Antibody Fv design against a MoaD/ThiS family protein

The surface covered by this antibody Fv is a largely hydrophobic stretch of strands and loops, bordered by lysines, on a MoaD/ThiS family protein from a Saprospiraceae bacterium. Nothing here has been assayed: the structures and all effects on binding are model predictions.

Target sequence: MIIKCFGIAKDITESKDIVIKDQHPESVAELRSFLRDSYPSFNKIPEYMVAVNMEYAPDDQLISENDVIAIIPPVSGG

Starting Fv: VH: EVQLVESGGGVVQPGRSLRLSCAASGFTFSDADMHWVRQAPGRGLEWVAVINKDGSDIHYVDSVKGRFTISRDNSKNTLYLQMNSLRAEDTAVYFCASGVDENIDVPDYWGQGTLVTVSS VL: DIQMTQSPSSLSASVGDRVTITCRASQSLSFAVNWYQQKPGKAPNLLIFAAITLHSGVPSRFSGSGSGTEFTLTISSLQPEDFAAYYCLQDEDYPWTFGQGTRLEIK

Modelled complex:
């Protein structure tokens, strides 16, 4: 599973991509838990959005290894 | 308010040099990646170069590599483009652009541009 | 280099119409596609970033979508102020590349 990082999420993960092998999260909620556990600085931006297959996804949405997933940090306004 | 003001454009002969400046205000310049984007008269946009916040990561479009140098002085809130060995195809309006919002990876603020004309 | 092929190159439409502008990438992309609006004699304005995310202050009639190699900007109900040029930009890999642009004219 590959997760695309944007904005400050790239700084937190130090990469534009997170690669999860073997045991990947099976829902958006599990992905958020994985991110907090692996990268504690995500707790500082709790309002980030998760997009799955080019649509924003609710926490209960199931995800699979081949889904296109992105972490989109909040827009701070103009 | 965010402002980006380009200067240094003008008319020059092929093979000559020109240096563009971009004065920035209204945001923390030292936290932002800075870009040059150009637009030939009546044509589309072309990305030219980027320099990251501390100058450690720099990229160019292939057509300007070895001729153009992007630089910044964070103490003066100023972005530069040194353009050497200018060619007619470098004729364009040059925009200074900034990724001010840390959560947006592409430029969200742009200057008004400065015209560079390279002709005999 | 990633090429972005934008279509149509120009388009005339009436106020209230739904308008779709397409960019096709020379290789599969994910979210690294952005849309700009440029009015004559002005600098570009960011509309959409990360393929689907509306920039602050941009009217909700604008939206982005796409997958693989095809990405779209949609204006759900065209307004007179939407007369402009539109450009897609990929920021997946350097050098970044714009589409050739679409000129939108109001009938």
């Amino acid at each position: 599973m590959i997760i695309k990082c944007f904005g400050i999420a790239k700084d937190i993960t130090e990469s534009k991509d997170i690669v999860i092998k073997d045991q990947h999260p099976e829902s958006v909620a599990e992905l958020r838990s994985f991110l907090r556990d692996s990268y504690p600085s995500f707790n500082k931006i709790p309002e980030y959005m998760v997009a799955v297959n080019m649509e924003y996804a609710p926490d209960d949405q199931l995800i699979s290894e081949n889904d296109v997933i992105a972490i989109i940090p909040p827009v701070s306004g103009g | 308010e965010v402002q980006l003001v380009e200067s240094g454009g003008g008319v020059v002969q092929p093979g000559r040099s020109l240096r563009l400046s971009c004065a920035a205000s209204g945001f923390t310049f030292s936290d932002a990646d800075m870009h040059w984007v150009r637009q030939a008269p009546g044509r589309g946009l072309e990305w030219v170069a980027v320099i990251n916040k501390d100058g450690s990561d720099i990229h160019y479009v292939d057509s300007v590599k070895g001729r153009f140098t992007i630089s910044r002085d964070n103490s003066k809130n100023t972005l530069y483009l040194q353009m050497n060995s200018l060619r007619a195809e470098d004729t364009a309006v040059y925009f200074c652009a900034s990724g001010v919002d840390e959560n947006i990876d592409v430029p969200d603020y742009w200057g008004q541009g400065t015209l560079v004309t390279v002709s005999s | 280099d990633i090429q972005m092929t934008q279509s149509p190159s120009s388009l005339s439409a009436s106020v209230g119409d739904r308008v779709t502008i397409t960019c096709r990438a020379s290789q599969s992309l994910s979210f690294a596609v952005n849309w700009y609006q440029q009015k004559p004699g002005k600098a570009p304005n960011l509309l959409i970033f990360a393929a689907i995310t509306l920039h602050s202050g941009v009217p909700s009639r604008f939206s982005g979508s796409g997958s693989g190699t095809e990405f779209t900007l949609t204006i759900s109900s065209l307004q007179p102020e939407d007369f402009a040029a539109y450009y897609c930009l990929q920021d997946e890999d350097y050098p970044w590349t714009f589409g050739q642009g679409t000129r939108l004219e109001i009938k």

Heavy and light chain residues carry the prefixes H: and L:, and unprefixed residues belong to the target. Numbering is sequential along each chain. Each mutant is compared with the parent sequence, meaning the best design so far.

Our model suggests that L:F31R with L:E92R hinders recognition of the target. In the parent, L:F31 of CDR-L1 lies against F6, A51, M54, V68 and A70, while L:E92 of CDR-L3 forms salt bridges with K4 and K16. The mutant has no reliable pose. Plausibly, one arginine puts charge on a greasy patch and the other faces like charges.

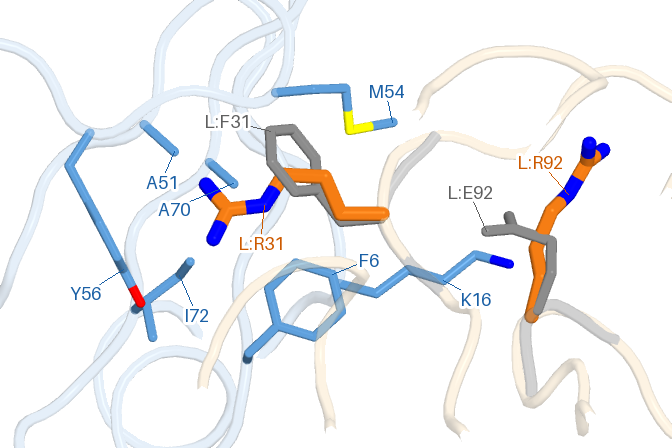
L:F31R and L:E92R laid onto the parent's pose near F6, K16 and M54, with old side chains gray, new ones orange and target residues blue. Each close-up shows one of several predicted models, with close polar atoms joined by dashes; the text counts only contacts that most of the models share.

With H:N103V and L:F31W, predicted affinity goes down. The parent's H:N103, in CDR-H3, hydrogen bonds to the backbone of I8 and P74. Valine cannot make those side-chain bonds, and tryptophan may be too bulky for the phenylalanine's site, but the model cannot place this mutant with confidence.

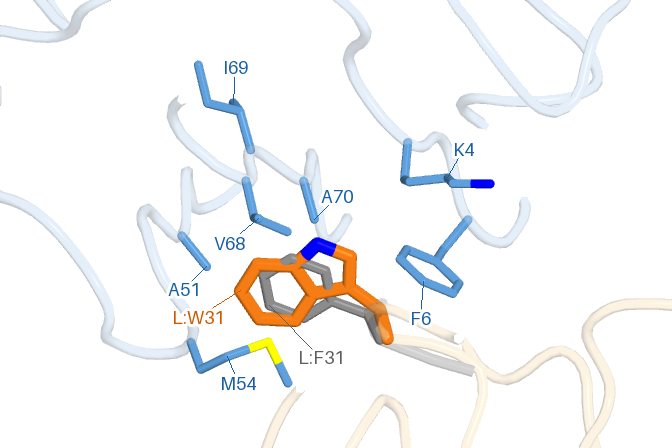
L:F31W with F6, A51, M54, V68 and A70.

The H:Y109F and L:A50L change is about neutral for predicted binding. H:109 in CDR-H3 makes no lasting contact in either form. In CDR-L2, alanine only grazes I72, whereas leucine rests on both F6 and I72. Framework residue L:F71 loses M54, which may offset that gain. The parent stays.

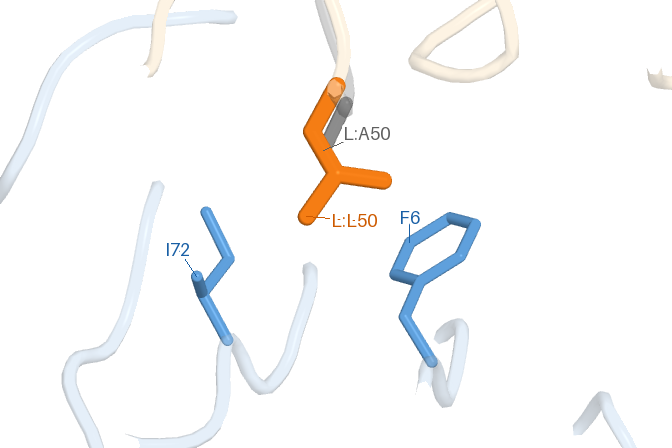
L:A50L with F6 and I72.

The computed effect of L:S30F with L:F31K is detrimental. L:S30 in CDR-L1 originally sits against K4, and the mutant finds no dependable pose. A ring at L:30 evidently does not compensate for the neighboring swap, where lysine is probably a poor partner for the hydrophobic patch.

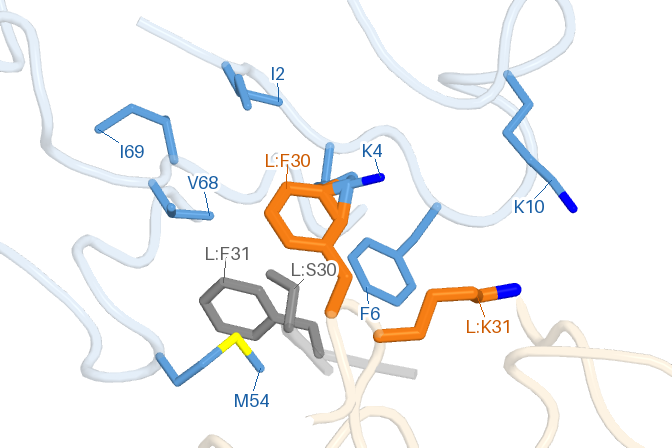
L:S30F and L:F31K with K4, F6, M54 and V68.

According to the model, H:D105E with L:F31A weakens recognition. H:D105 in CDR-H3 hydrogen bonds to the G7 backbone and pairs with K10. Glutamate keeps the charge but reaches farther, and alanine removes the ring that covers the patch. The pose becomes uncertain, and either swap could be responsible.

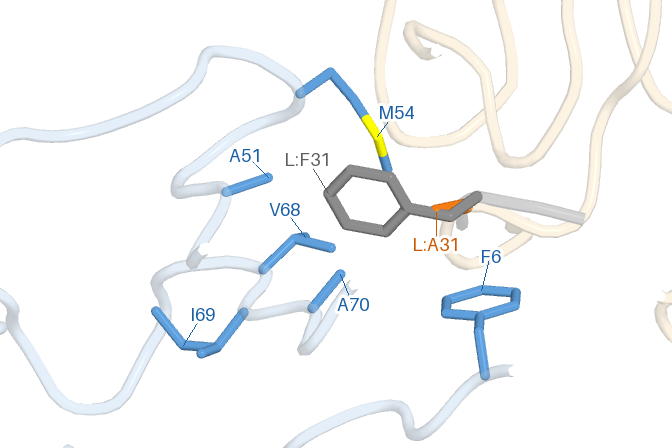
L:F31A with F6, A51, M54, V68 and A70.

For L:S30T with L:A51V, predicted affinity falls. The parent's serine contacts K4, and its alanine in CDR-L2 just brushes M54. Both swaps add modest, branched bulk, yet no convincing pose emerges. The contacts do not explain why.

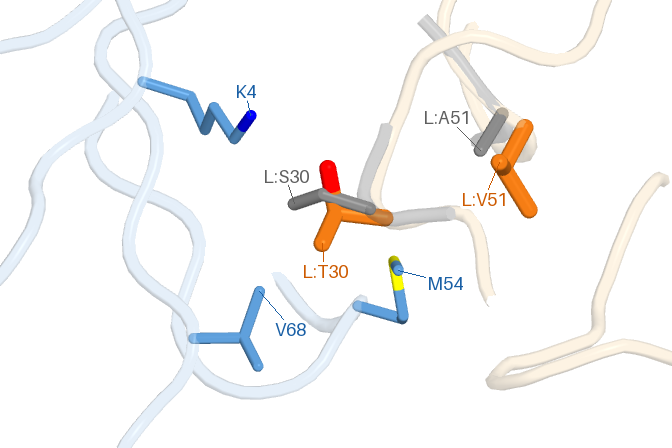
L:S30T and L:A51V with K4, M54 and V68.

The L:F31I and L:T53L change hurts modelled binding. Leucine cannot keep the hydrogen bond that L:T53 of CDR-L2 makes with Y56, and isoleucine is hydrophobic but lacks a broad, flat face. The mutant's placement is unresolved, so a poor fit at L:31 is only an inference.

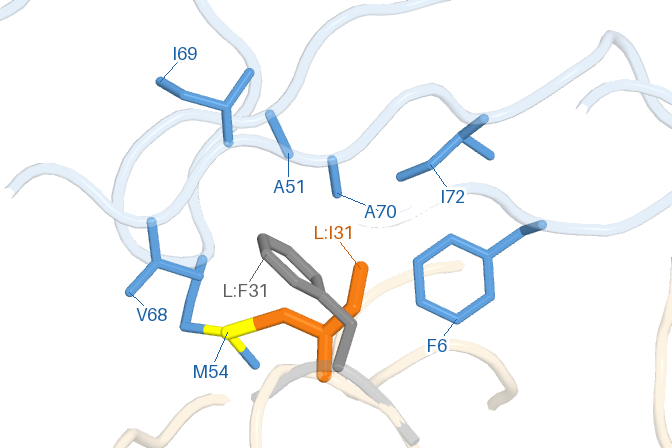
L:F31I with F6, M54, V68, A70 and I72.

The predicted effect of L:A32R is favorable. Alanine at this CDR-L1 position hardly reaches F6. Arginine lies along F6 and K16 and hydrogen bonds to the backbone of C5 and K16, while L:A50 also settles against F6. Its long chain and hydrogen-bond donors seem well suited to exposed backbone carbonyls, enough to outweigh L:E92 moving near the like-charged D17. This mutant becomes the parent.

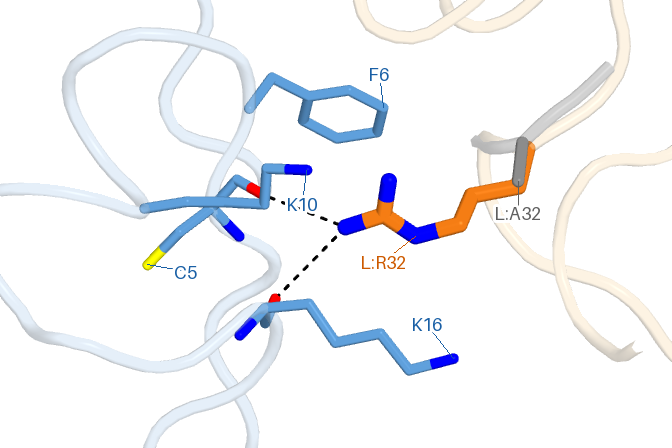
L:A32R with C5, F6, K10 and K16.

Our model suggests that H:D105S with L:F31V severely hinders recognition. Serine gives up the charge that pairs with K10, and valine is much smaller than the ring it replaces. No trustworthy pose remains, possibly because contacts from both chains are weakened at once.

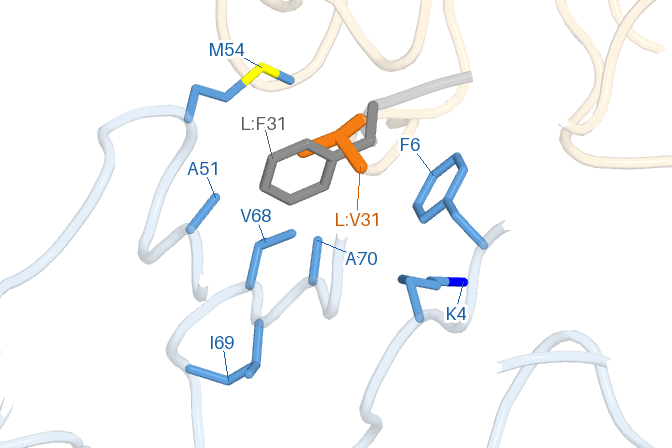
L:F31V with F6, A51, M54, V68 and A70.

With H:N103M and L:D93W, expected affinity drops. Methionine trades the asparagine's hydrogen bond to the I8 backbone for broader packing on I8, P73, P74 and V75. At L:93 in CDR-L3, tryptophan only skims K16, as aspartate does in this parent. Other contacts appear, including a backbone hydrogen bond between H:E102 and I8, so the loss is not simply explained. Removing an acid near a lysine may contribute.

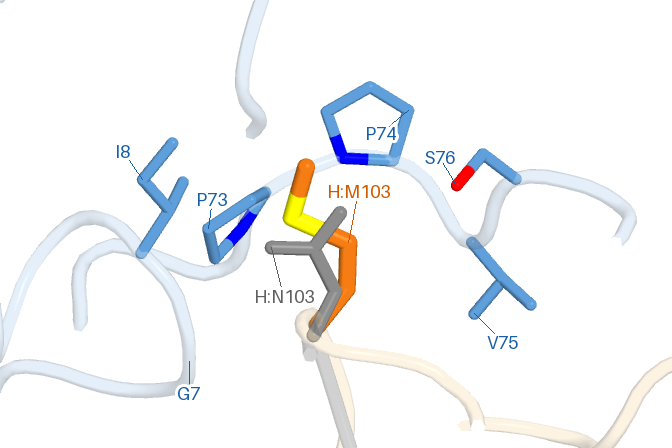
H:N103M with I8, P73, P74 and V75.

The L:S30L and L:I52L change is predicted to hurt binding. Leucine at L:30 turns glancing contacts into packing on K4 and V68. At L:52 in CDR-L2, leucine keeps M54 and Y56 and adds E55. L:R32 now lies near the like-charged K4, but the contacts offer no clear cause for the decline.

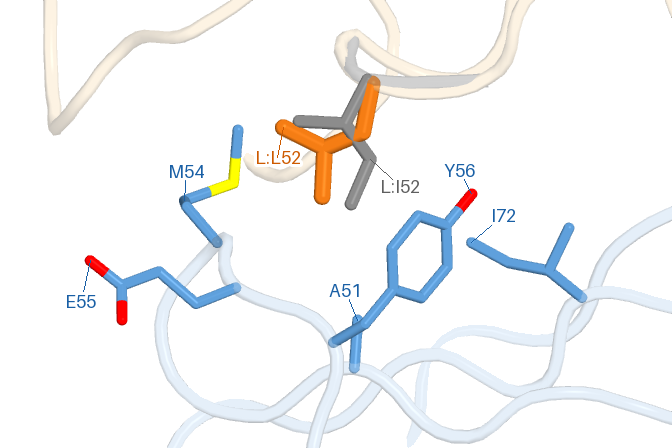
L:I52L with M54, E55, Y56 and I72.

The modelled effect of L:S30Y with L:T53A is beneficial. Tyrosine rests on V68, which serine scarcely reaches. Alanine gives up the hydrogen bond to Y56, while L:A50 and L:I52 gain contact with I72. Better hydrophobic coverage may explain the result, though neither swap is tested alone. L:R32 approaches K4 here too, so that pairing is apparently tolerable. Both swaps join the parent.

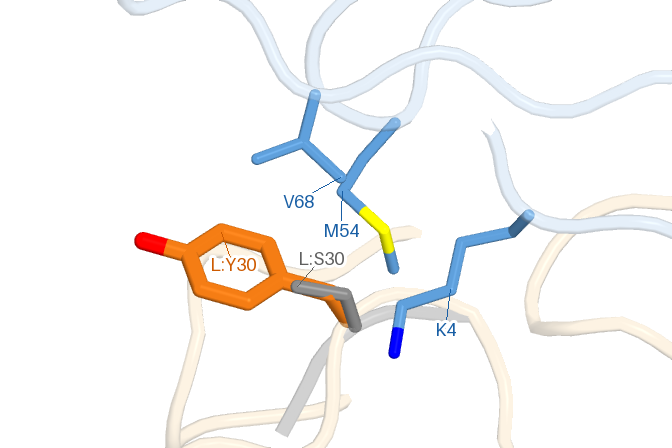
L:S30Y with K4, M54 and V68.

The model indicates that L:F31V with L:R32Q greatly impairs recognition. Valine keeps F6, M54 and A70 and picks up K4, but loses A51 and V68. Glutamine still touches F6, without the arginine's backbone hydrogen bonds or the salt bridge it makes to D17 in this parent. L:D93 also loses a salt bridge with K16. Both replacements appear too short to do the same work.

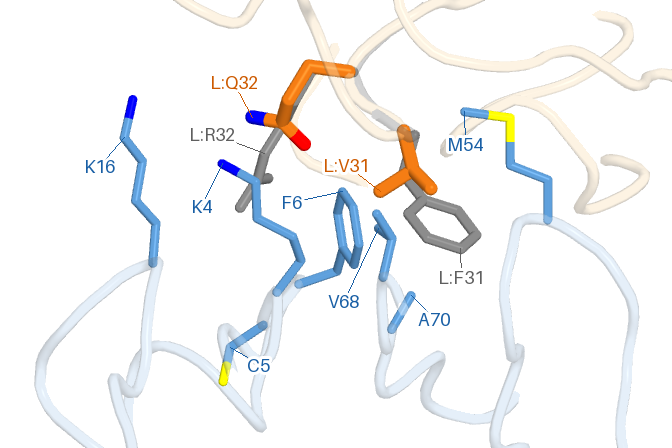
L:F31V and L:R32Q with C5, F6, K16, M54 and V68.

With H:I104N and L:A51V, predicted affinity rises. In CDR-H3, isoleucine's contact with V75 gives way to a faint one between asparagine and G7, while valine at L:51 stays on M54. H:E102 gains a backbone hydrogen bond with I8 as H:N103 loses its bond there, and H:D105 leans on K10. Framework residue L:F49 shifts from V75 to I72, which L:A50 leaves. The gain may come from this resettling. L:A51V fares badly in its earlier pairing, so context seems to matter. Both swaps are kept.

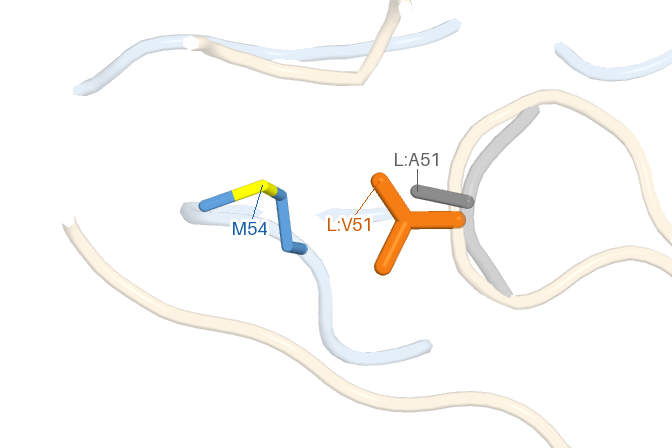
L:A51V with M54.

The L:F31I and L:V51L change sharply hurts computed binding. Isoleucine retains only K4 and F6, losing A51, M54, V68, I69 and A70. Leucine still contacts M54, but L:F71 no longer does, and H:D105 stops packing against K10. The uncovered hydrophobic patch is the likeliest cause, although the larger leucine may contribute.

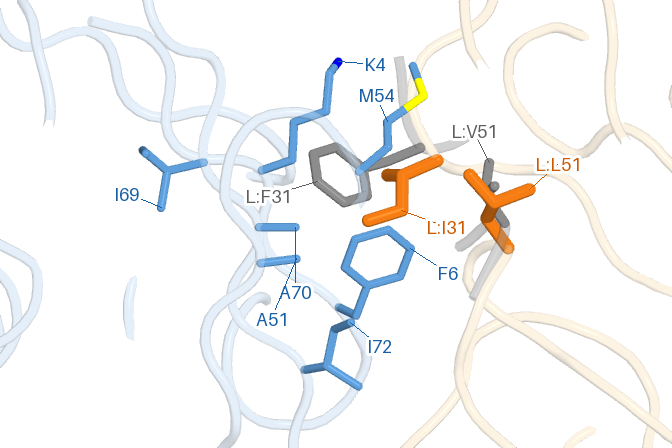
L:F31I and L:V51L with K4, F6, M54 and A70.

The predicted effect of H:A32S, H:N52K and H:E102D together is favorable. The first two, in CDR-H1 and CDR-H2, have no persistent target contact before or after. In CDR-H3, aspartate keeps the backbone hydrogen bond with I8 and adds a bond to S76, while H:D105 loses some packing on K10. The shorter acid may sit better beside the serine, but indirect effects from the other swaps remain possible. All three are kept.

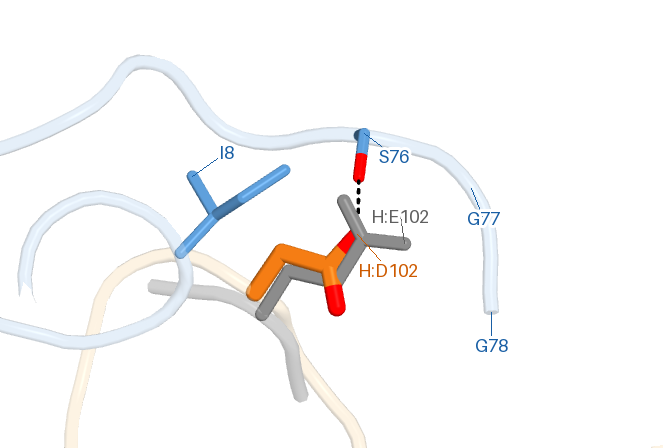
H:E102D with I8, S76, G77 and G78.

This last mutant is the best design overall, with a confidently modelled interface and far better predicted binding than the start. It carries H:A32S, H:N52K, H:E102D, H:I104N, L:S30Y, L:A32R, L:A51V and L:T53A.

Final Fv: VH: EVQLVESGGGVVQPGRSLRLSCAASGFTFSDSDMHWVRQAPGRGLEWVAVIKKDGSDIHYVDSVKGRFTISRDNSKNTLYLQMNSLRAEDTAVYFCASGVDDNNDVPDYWGQGTLVTVSS VL: DIQMTQSPSSLSASVGDRVTITCRASQSLYFRVNWYQQKPGKAPNLLIFAVIALHSGVPSRFSGSGSGTEFTLTISSLQPEDFAAYYCLQDEDYPWTFGQGTRLEIK

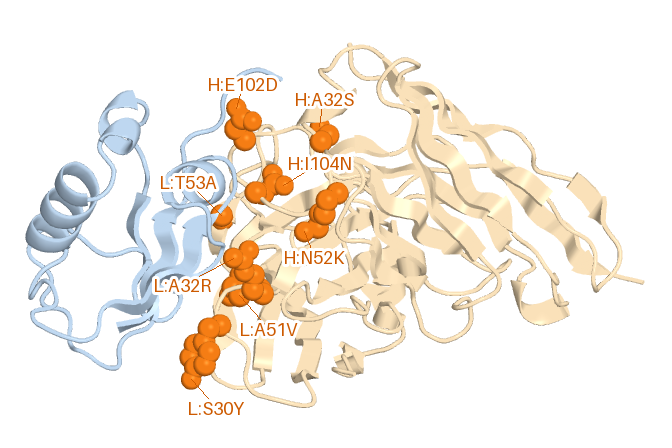
The final complex, with the target pale blue, the binder pale orange and side chains that differ from the start as orange spheres.

The predictions favor phenylalanine at L:31, spread across the patch formed by F6, A51, M54, V68 and A70. Every mutant that replaces it fares worse, although each also carries another swap. Beside it, they favor arginine at L:32 to reach the backbone of C5 and K16, the only gain traced to a single swap. The best design surrounds these with tyrosine at L:30 on K4 and V68, valine and isoleucine at L:51 and L:52 on M54, and alanine at L:53 by I72.

Around the edge, the predictions favor complementary polar groups: acids at L:92 for K4 and H:105 for K10, aspartate at H:102 for S76, and lysine at H:53 for D11. Asparagine stays at H:103, against P73 and V75. They argue against charged, smaller or bulkier residues at L:31, shortening L:R32, and removing the acids that face the target's lysines. Extra hydrophobic contact does not by itself ensure better predicted binding.